Mutating a minibinder against a PHLOEM PROTEIN 2-LIKE A9-like protein

The target is a PHLOEM PROTEIN 2-LIKE A9-like protein from Magnoliidae, with this sequence: MASQSHQKGSRDFGKTIIQITGPDGNGFKIKPKALDIIWGGDPRYWKVPDSDDGPAELLQVCWLEVSGWLELSKLAADKTYKVSFKVSMKPDAFGWSGSPVYLMAKVGGNKFIWKSANISGKPPGEEFIIPEDLKFTVKAADLITGDAKLNFGLYEIWRGRWKGGLVIHEVEISPVPGTTP

Its site is rich in aromatic rings, with Tyr102 and Trp114 on strands and Trp39, Trp63, Phe112 and Trp158 in loops.

The binder is helical, has 73 residues and starts as: QREEIKKLLKEFEEALKILEEKGDSVNYDKVFKKYTDAARGLRRFQAQNGKDVENAISFAKDKISILRSILAQ

Structure prediction before any mutation:
């Protein structure tokens, strides 16, 4: 039963999945403990949090895959959202030069939405957001399908080279201002 | 990057064909041997979830879908 190679997200509303109320509607912060992390159960490759609010630190991998999901019922119909990862790079980060990462969102059964981000050359320890602009719209029809999830993720699985020193602090799903009538 | 994504897609497409043709008789180490060093972790992932061919097929299909969608942009 133990998945020693991977972390399966520990989803706990109010602790690892936190609703944020704002003037444009509800958003969510999703902590790394709630994410599915390939190799995240192996301390040779990741340092994952024991606490609900701690970061996940990539020590080294060739196969970078971090994903999560949110019930579409927690989002409003006919509203546009932005999904992003808040990250930083350790001083000993390596393997990212010439190797952008890809960020994904998928609303229910709709097509994948992809954006890329270059994370090389960032000042060590400084938090930044990736990608700049990964937006998705929830439609009323999306809420009644059997696949009623927002899926999202961070991918670099094709270069076949070792990389490390990425720190994931949280995922944020936030409403885009001006999309509420 | 597109050439590396295309290469990986082709590798998963070939692996899927073998998995679907051979079923439970497939040698998982041989099927994944043709891939880059990045696939070493993938073979360990499959070994830990059992050598169930249905899980390997589902995994390959998922990665094919992901890789195709990136290339379609």
């Amino acid at each position: 039963m133990a998945s020693q190679s991977h972390q399966k997200g520990s989803r706990d509303f109010g602790k690892t999945i936190i609703q944020i109320t704002g003037p444009d509607g509800n958003g969510f912060k999703i902590k790394p403990k709630a994410l599915d992390i390939i190799w995240g159960g192996d301390p040779r490759y990741w340092k994952v949090p024991d606490s609900d609010d701690g970061p996940a630190e990539l020590l080294q991998v060739c196969w970078l895959e971090v994903s999560g999901w949110l019930e579409l019922s927690k989002l409003a119909a006919d509203k546009t959202y932005k999904v992003s990862f808040k990250v930083s790079m350790k001083p000993d980060a390596f393997g990212w030069s010439g190797s952008p990462v890809y960020l994904m969102a998928k609303v229910g059964g709709n097509k994948f939405i992809w954006k890329s981000a270059n994370i090389s050359g960032k000042p060590p320890g400084e938090e930044f957001i990736i990608p700049e602009d990964l937006k998705f719209t929830v439609k009323a029809a999306d809420l009644i399908t059997g696949d009623a999830k927002l899926n999202f993720g961070l991918y670099e699985i094709w270069r076949g080279r070792w990389k490390g020193g990425l720190v994931i602090h949280e995922v944020e799903i936030s409403p885009v201002p001006g999309t509420t009538p | 990057q597109r050439e590396e994504i295309k290469k990986l897609l082709k590798e998963f497409e070939e692996a899927l064909k073998i998995l679907e043709e051979k079923g439970d008789s497939v040698n998982y180490d041989k099927v994944f041997k043709k891939y880059t060093d990045a696939a070493r972790g993938l073979r360990r992932f499959q070994a830990q979830n059992g050598k169930d061919v249905e899980n390997a097929i589902s995994f390959a299909k998922d990665k094919i879908s992901i890789l195709r969608s990136i290339l379609a942009q």

All structures and binding effects here are computed predictions, not measurements. Each step mutates the best design so far, and its mutations carry forward only if they improve on that design.

How does binding shift, if at all, with E4Y+S65L?

Prediction: It shifts sharply downward. Binder Glu4, in helix 1, lies against target Trp158 and forms a salt bridge with Arg159, while binder Ser65 only grazes target Phe112. Tyrosine cannot make that bridge, but the variant has no reliable modelled pose, so the cause stays open.

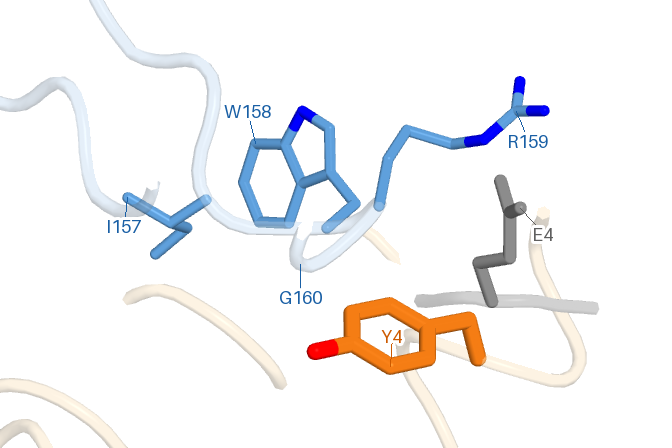
E4Y beside target Trp158 and Arg159, with the old side chain gray, the new one orange and target residues blue. These views use one predicted model apiece and draw its polar contacts as dashes; only those that persist from model to model count as bonds in the text.

Is I70K+Q73F a stronger binder, a weaker binder or no different?

Prediction: A much weaker binder. Binder Ile70, in helix 4, nestles among target Tyr102, Trp114 and Trp158, and the binder's terminal Gln73 also meets Trp114. The variant cannot be placed with confidence. Burying a charged lysine among those rings is plausibly costly, though Q73F may contribute.

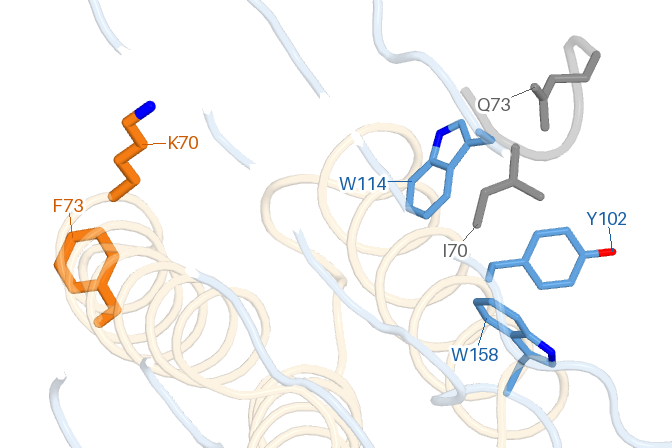
I70K+Q73F overlaid on the earlier pose, with target Tyr102, Trp114 and Trp158.

Does F12S+R44L bind less well than the best design so far?

Prediction: Yes, far less well. Binder Phe12, in helix 1, rests on target Trp63, and binder Arg44, in helix 3, on target Trp39. No convincing pose remains after mutation. Serine probably cannot replace the ring's hydrophobic surface, but the two effects are not separated.

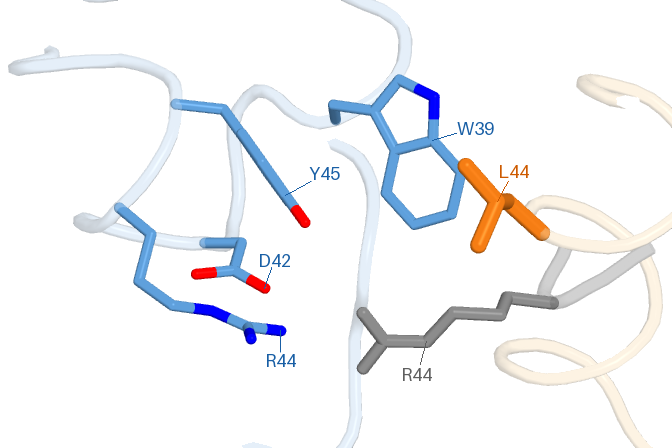
Binder mutation R44L near target Trp39, Asp42 and Tyr45.

Which way, if either, does T36P+R44G move binding?

Prediction: Strongly upward, making this the best design so far. Gly44 gives up arginine's contact with target Trp39, and its backbone hydrogen-bonds to target Ser5 and His6. Binder Ala47 now meets Trp39, and binder Arg40 reaches target Trp63 and Gly160. Removing a long side chain may let helix 3 settle closer. Position 36 has no lasting target contact before or after, but proline could reshape that helix, so neither mutation earns sole credit.

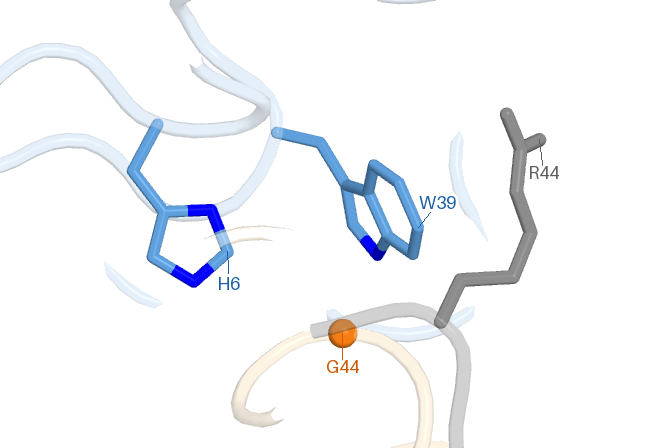
R44G by target His6 and Trp39, with the earlier binder overlaid on the variant's pose.

Where does L67F+Q73I belong: stronger, weaker or unchanged?

Prediction: Weaker. In helix 4, Phe67 keeps leucine's contact with target Trp158 and adds Ile157, while binder Ile73 stays on target Trp114. However, binder Gln1 and Leu8 lose target Pro100 and Ile157 respectively, and Gly44 loses its bond to target His6. The larger ring may crowd its neighbours.

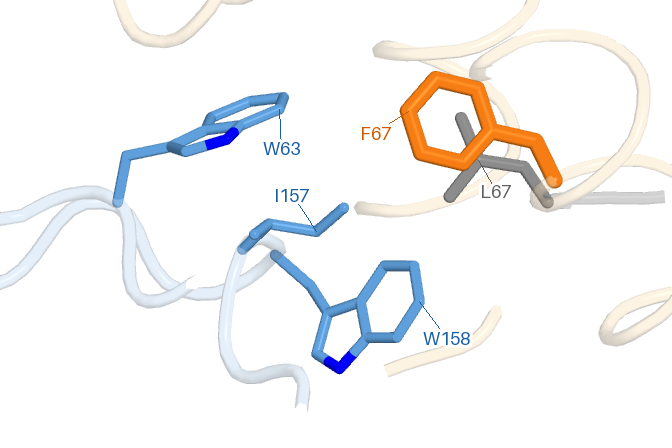
L67F among target Trp63, Ile157 and Trp158.

Does G44A+A47Q hold the target less well than the best design so far?

Prediction: No, about as well, so neither mutation is kept. Binder Ala44 retains the backbone bond to target His6, loses the one to Ser5 and touches Trp39. Binder residue 47, now glutamine, trades Trp39 for Ser5. These exchanges appear to balance.

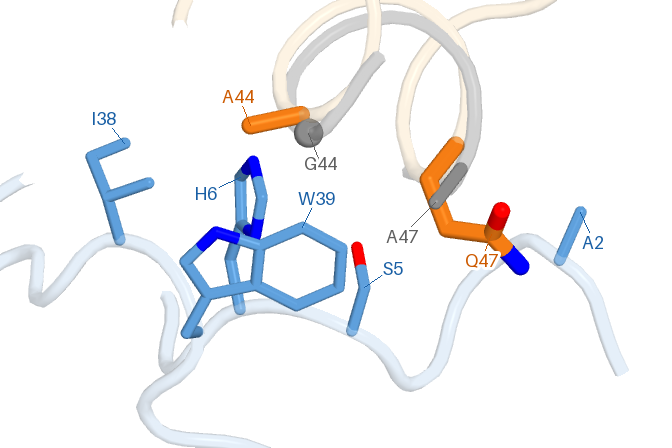
G44A+A47Q beside target Ser5, His6 and Trp39.

What shift in binding, if any, comes with Q1E+Q48E?

Prediction: Essentially none. At the binder's tip, Glu1 keeps the contact with target Pro100 and adds a hydrogen bond to Tyr102. In helix 3, Glu48 still bonds to the backbone of target His6 and now touches target Lys8, but loses glutamine's bonds to Ser5. Gains may offset losses.

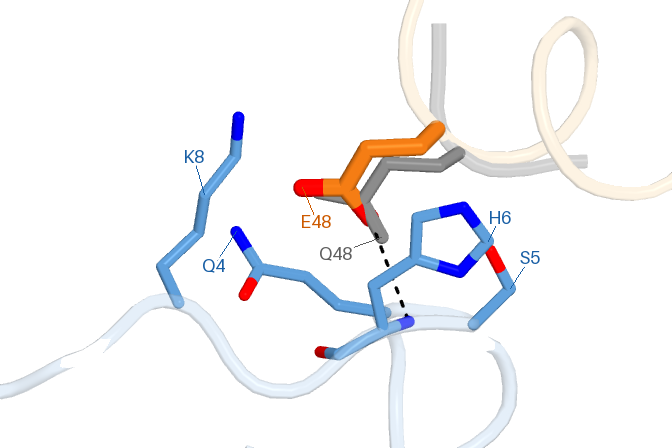
Q48E with target Gln4, Ser5, His6 and Lys8.

Should R40L+I70N be classed as stronger, weaker or unchanged?

Prediction: Much weaker. Binder Arg40 lies on target Trp63 and Gly160 and hydrogen-bonds to the backbone of Ile157, which leucine's side chain cannot do. Asparagine puts a polar group where binder Ile70 meets aromatic rings. The pose moves, and neither new residue stays in contact with the target.

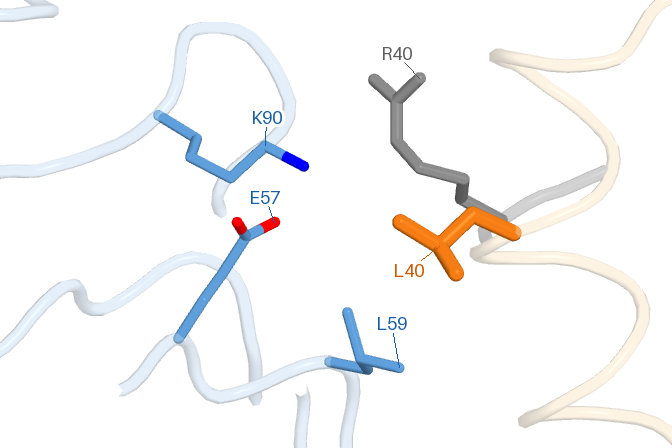
R40L with target Glu57, Leu59 and Lys90, the earlier binder overlaid on the variant's pose.

Is Q1R+E4V a poorer binder than the best design so far?

Prediction: No, it is roughly equal. Binder Arg1 leaves target Pro100, and binder Val4 keeps target Trp158 without the salt bridge to Arg159. The binder repositions, gaining helix 3 contacts with target Ile38, Trp39 and Cys62 while losing bonds to Ser5 and His6. The salt bridge seems dispensable in this arrangement.

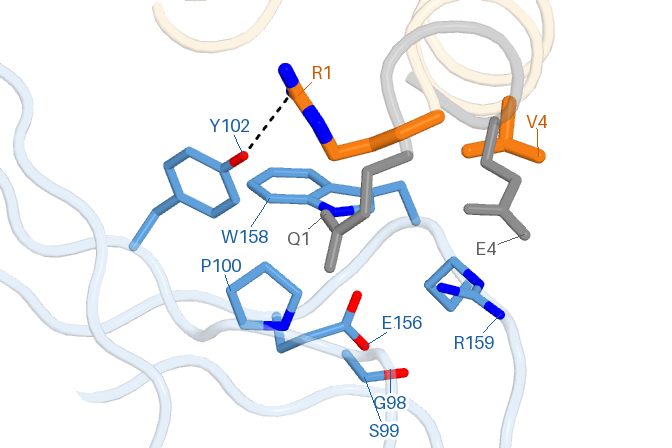
Q1R+E4V near target Pro100, Tyr102, Trp158 and Arg159.

How, if at all, does binding respond to F12V+S69V?

Prediction: It falls steeply, with no dependable pose. Valine removes the binder ring that meets target Trp63. In helix 4 it also removes the hydroxyl of Ser69, which sits against target Phe112 and hydrogen-bonds to Trp114. Either loss could be responsible.

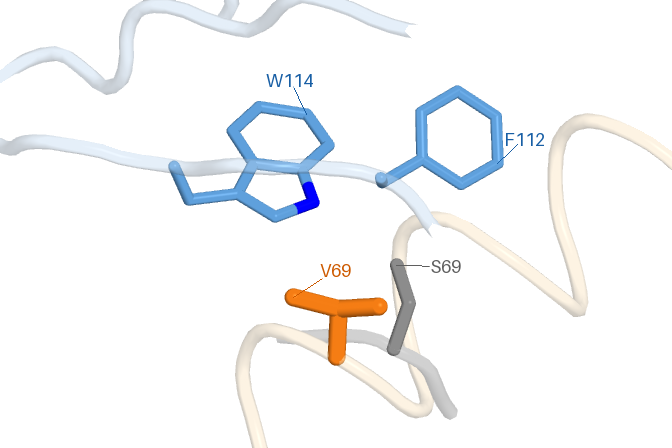
S69V beside target Phe112 and Trp114.

Stronger, weaker or no change: which describes L8Y+R40F?

Prediction: Weaker by a wide margin. In helix 1, Tyr8 keeps leucine's contacts with target Ile157 and Trp158 and bonds to the backbone of Arg159. Binder Phe40 touches target Trp39, Cys62 and Trp63 but lacks arginine's hydrogen bond. Meanwhile binder Ala47 leaves Trp39, and Gln48 loses bonds to target Ser5 and His6. The new rings may gain local contacts at the expense of helix 3's fit.

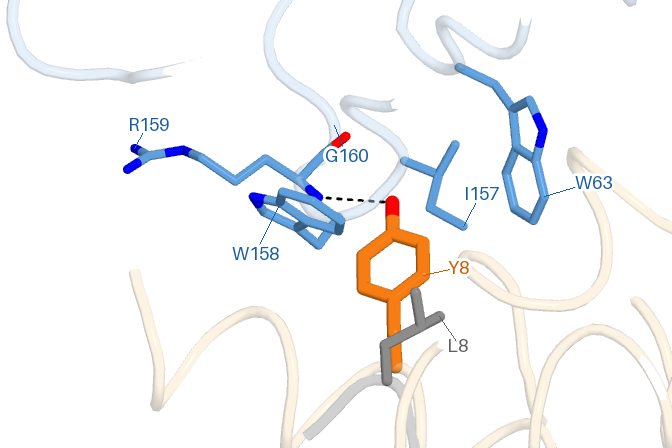
L8Y among target Trp63, Ile157, Trp158 and Arg159.

Does K63S+Q73V bind more weakly than the best design so far?

Prediction: Yes, far more weakly. Binder Lys63, in helix 4, lies along target Trp63 and pairs with the charge of target Glu65. Short, neutral serine is ill suited to either role. Binder Gln73, on target Trp114, changes too, and without a trustworthy pose the explanation is tentative.

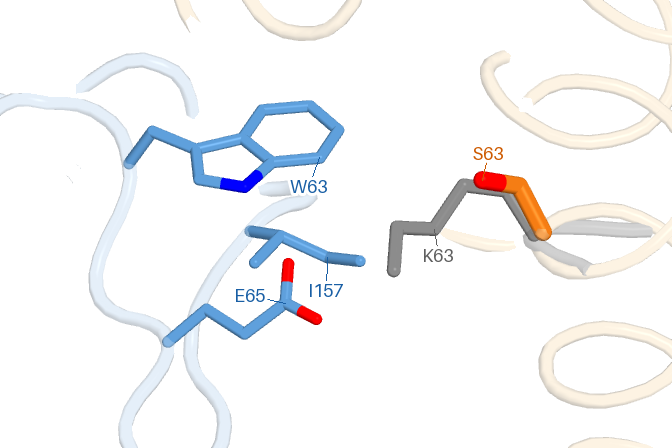
K63S overlaid on the earlier pose, with target Trp63, Glu65 and Ile157.

Does R40L+S69W shift binding, and in which direction?

Prediction: It shifts far downward. Binder Leu40 contacts target Trp39, Cys62 and Trp63 but loses the bond to Ile157. Binder Trp69 touches target Trp114 without serine's hydrogen bond or its contact with Phe112. Binder Glu4, Gly44 and Ala47 also lose contacts, suggesting a disturbance across the interface.

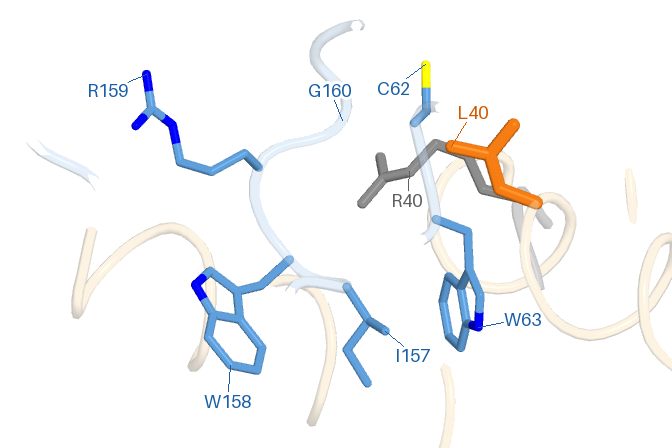
R40L near target Cys62, Trp63, Ile157 and Gly160.

Does Q1T+F59Y count as stronger, weaker or unchanged?

Prediction: Stronger, and it becomes the best design so far. Binder Thr1 rests against target Tyr102 and Trp158, whereas glutamine meets Pro100. In helix 4, residue 59 only brushes target Trp63 with either ring. Threonine's new packing is the more visible explanation, but its effect is not isolated.

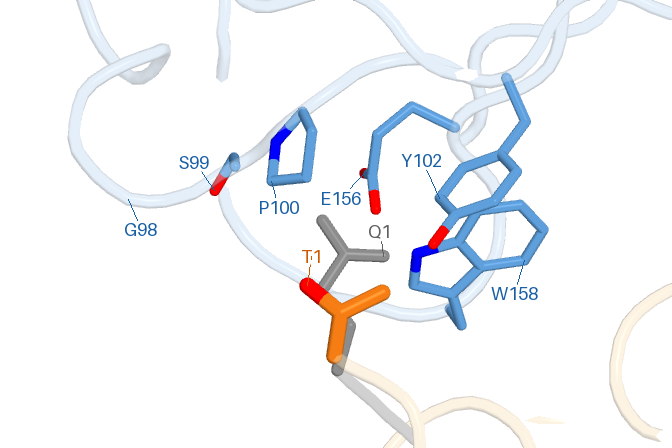
Q1T with target Pro100, Tyr102 and Trp158.

Does Q48M+Y59N bind less tightly than the best design so far?

Prediction: Yes, less tightly. The side chain of binder Gln48 hydrogen-bonds with target Gln4, Ser5 and His6. Methionine keeps a backbone bond to Ser5 and touches target His6 and Ile38, but gives up those side-chain bonds, a likely cost. Binder Asn59 also loses the light touch on target Trp63.

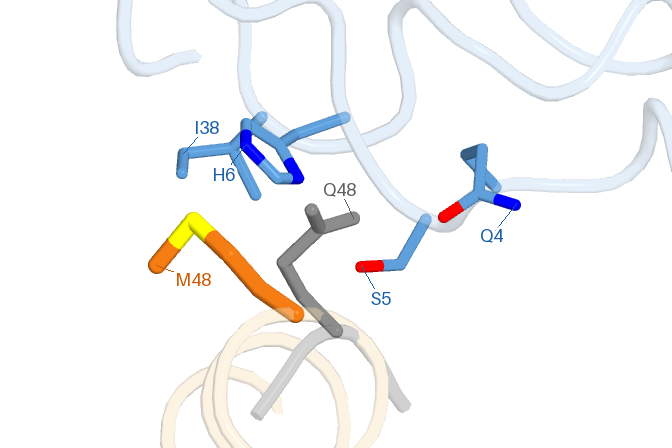
Q48M beside target Gln4, Ser5, His6 and Ile38.

What happens to binding, if anything, with E4D+I70W?

Prediction: It goes down. The shorter binder Asp4 scarcely reaches target Trp158 and Arg159. Binder Trp70 meets the same rings as isoleucine, but the pose moves. Helix 3 gains contacts with target Trp39 and Ile157 while losing bonds to Ser5 and His6, and binder Leu8 leaves Trp158. Shorter reach or added bulk could be the cause.

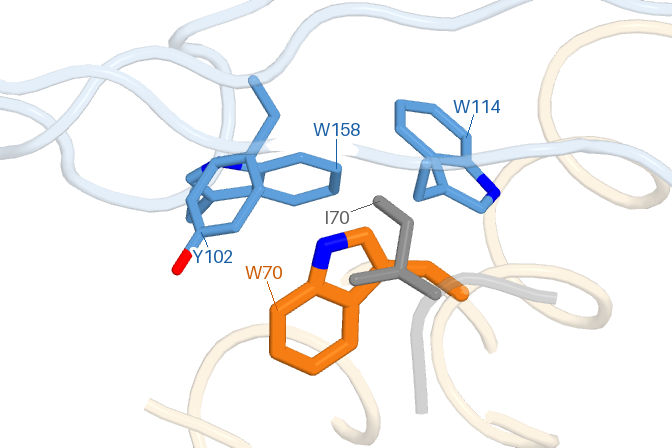
I70W among target Tyr102, Trp114 and Trp158.

The best design overall carries Q1T+T36P+R44G+F59Y and is predicted to bind far better than the start, with a confidently modelled interface: TREEIKKLLKEFEEALKILEEKGDSVNYDKVFKKYPDAARGLRGFQAQNGKDVENAISYAKDKISILRSILAQ

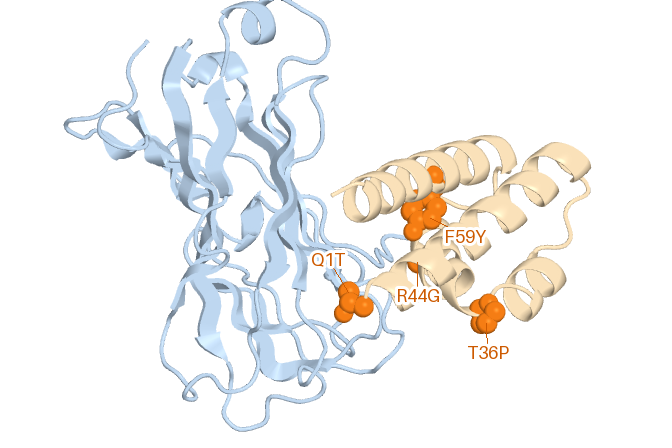
The final complex, with the target pale blue, the binder pale orange and side chains that differ from the start as orange spheres.

Since mutations come in pairs, preferences at single positions are inferences. The predictions favor hydrophobic cover for the target's rings: binder Ile5, Leu8 and Leu67 on Trp158, Phe12 on Trp63, Ile66 on Phe112 and Trp114, and Ile70 among Tyr102, Trp114 and Trp158. They also favor well-placed polar side chains: binder Arg40 by target Trp63, Gln48 bonding to the target's N-terminal stretch, Lys63 paired with target Glu65, and Ser69 bonding to target Trp114.

Binder position 44 does best when small, as glycine or perhaps alanine, in the company of Pro36. Position 1 tolerates variety, with Thr1 alongside Tyr59 preferred. The predictions argue against polar residues at binder position 70, shrinking 12 or 63, hydrophobic replacements at 40, 48 or 69, and large rings at 8, 67 or 70, even where these add contacts.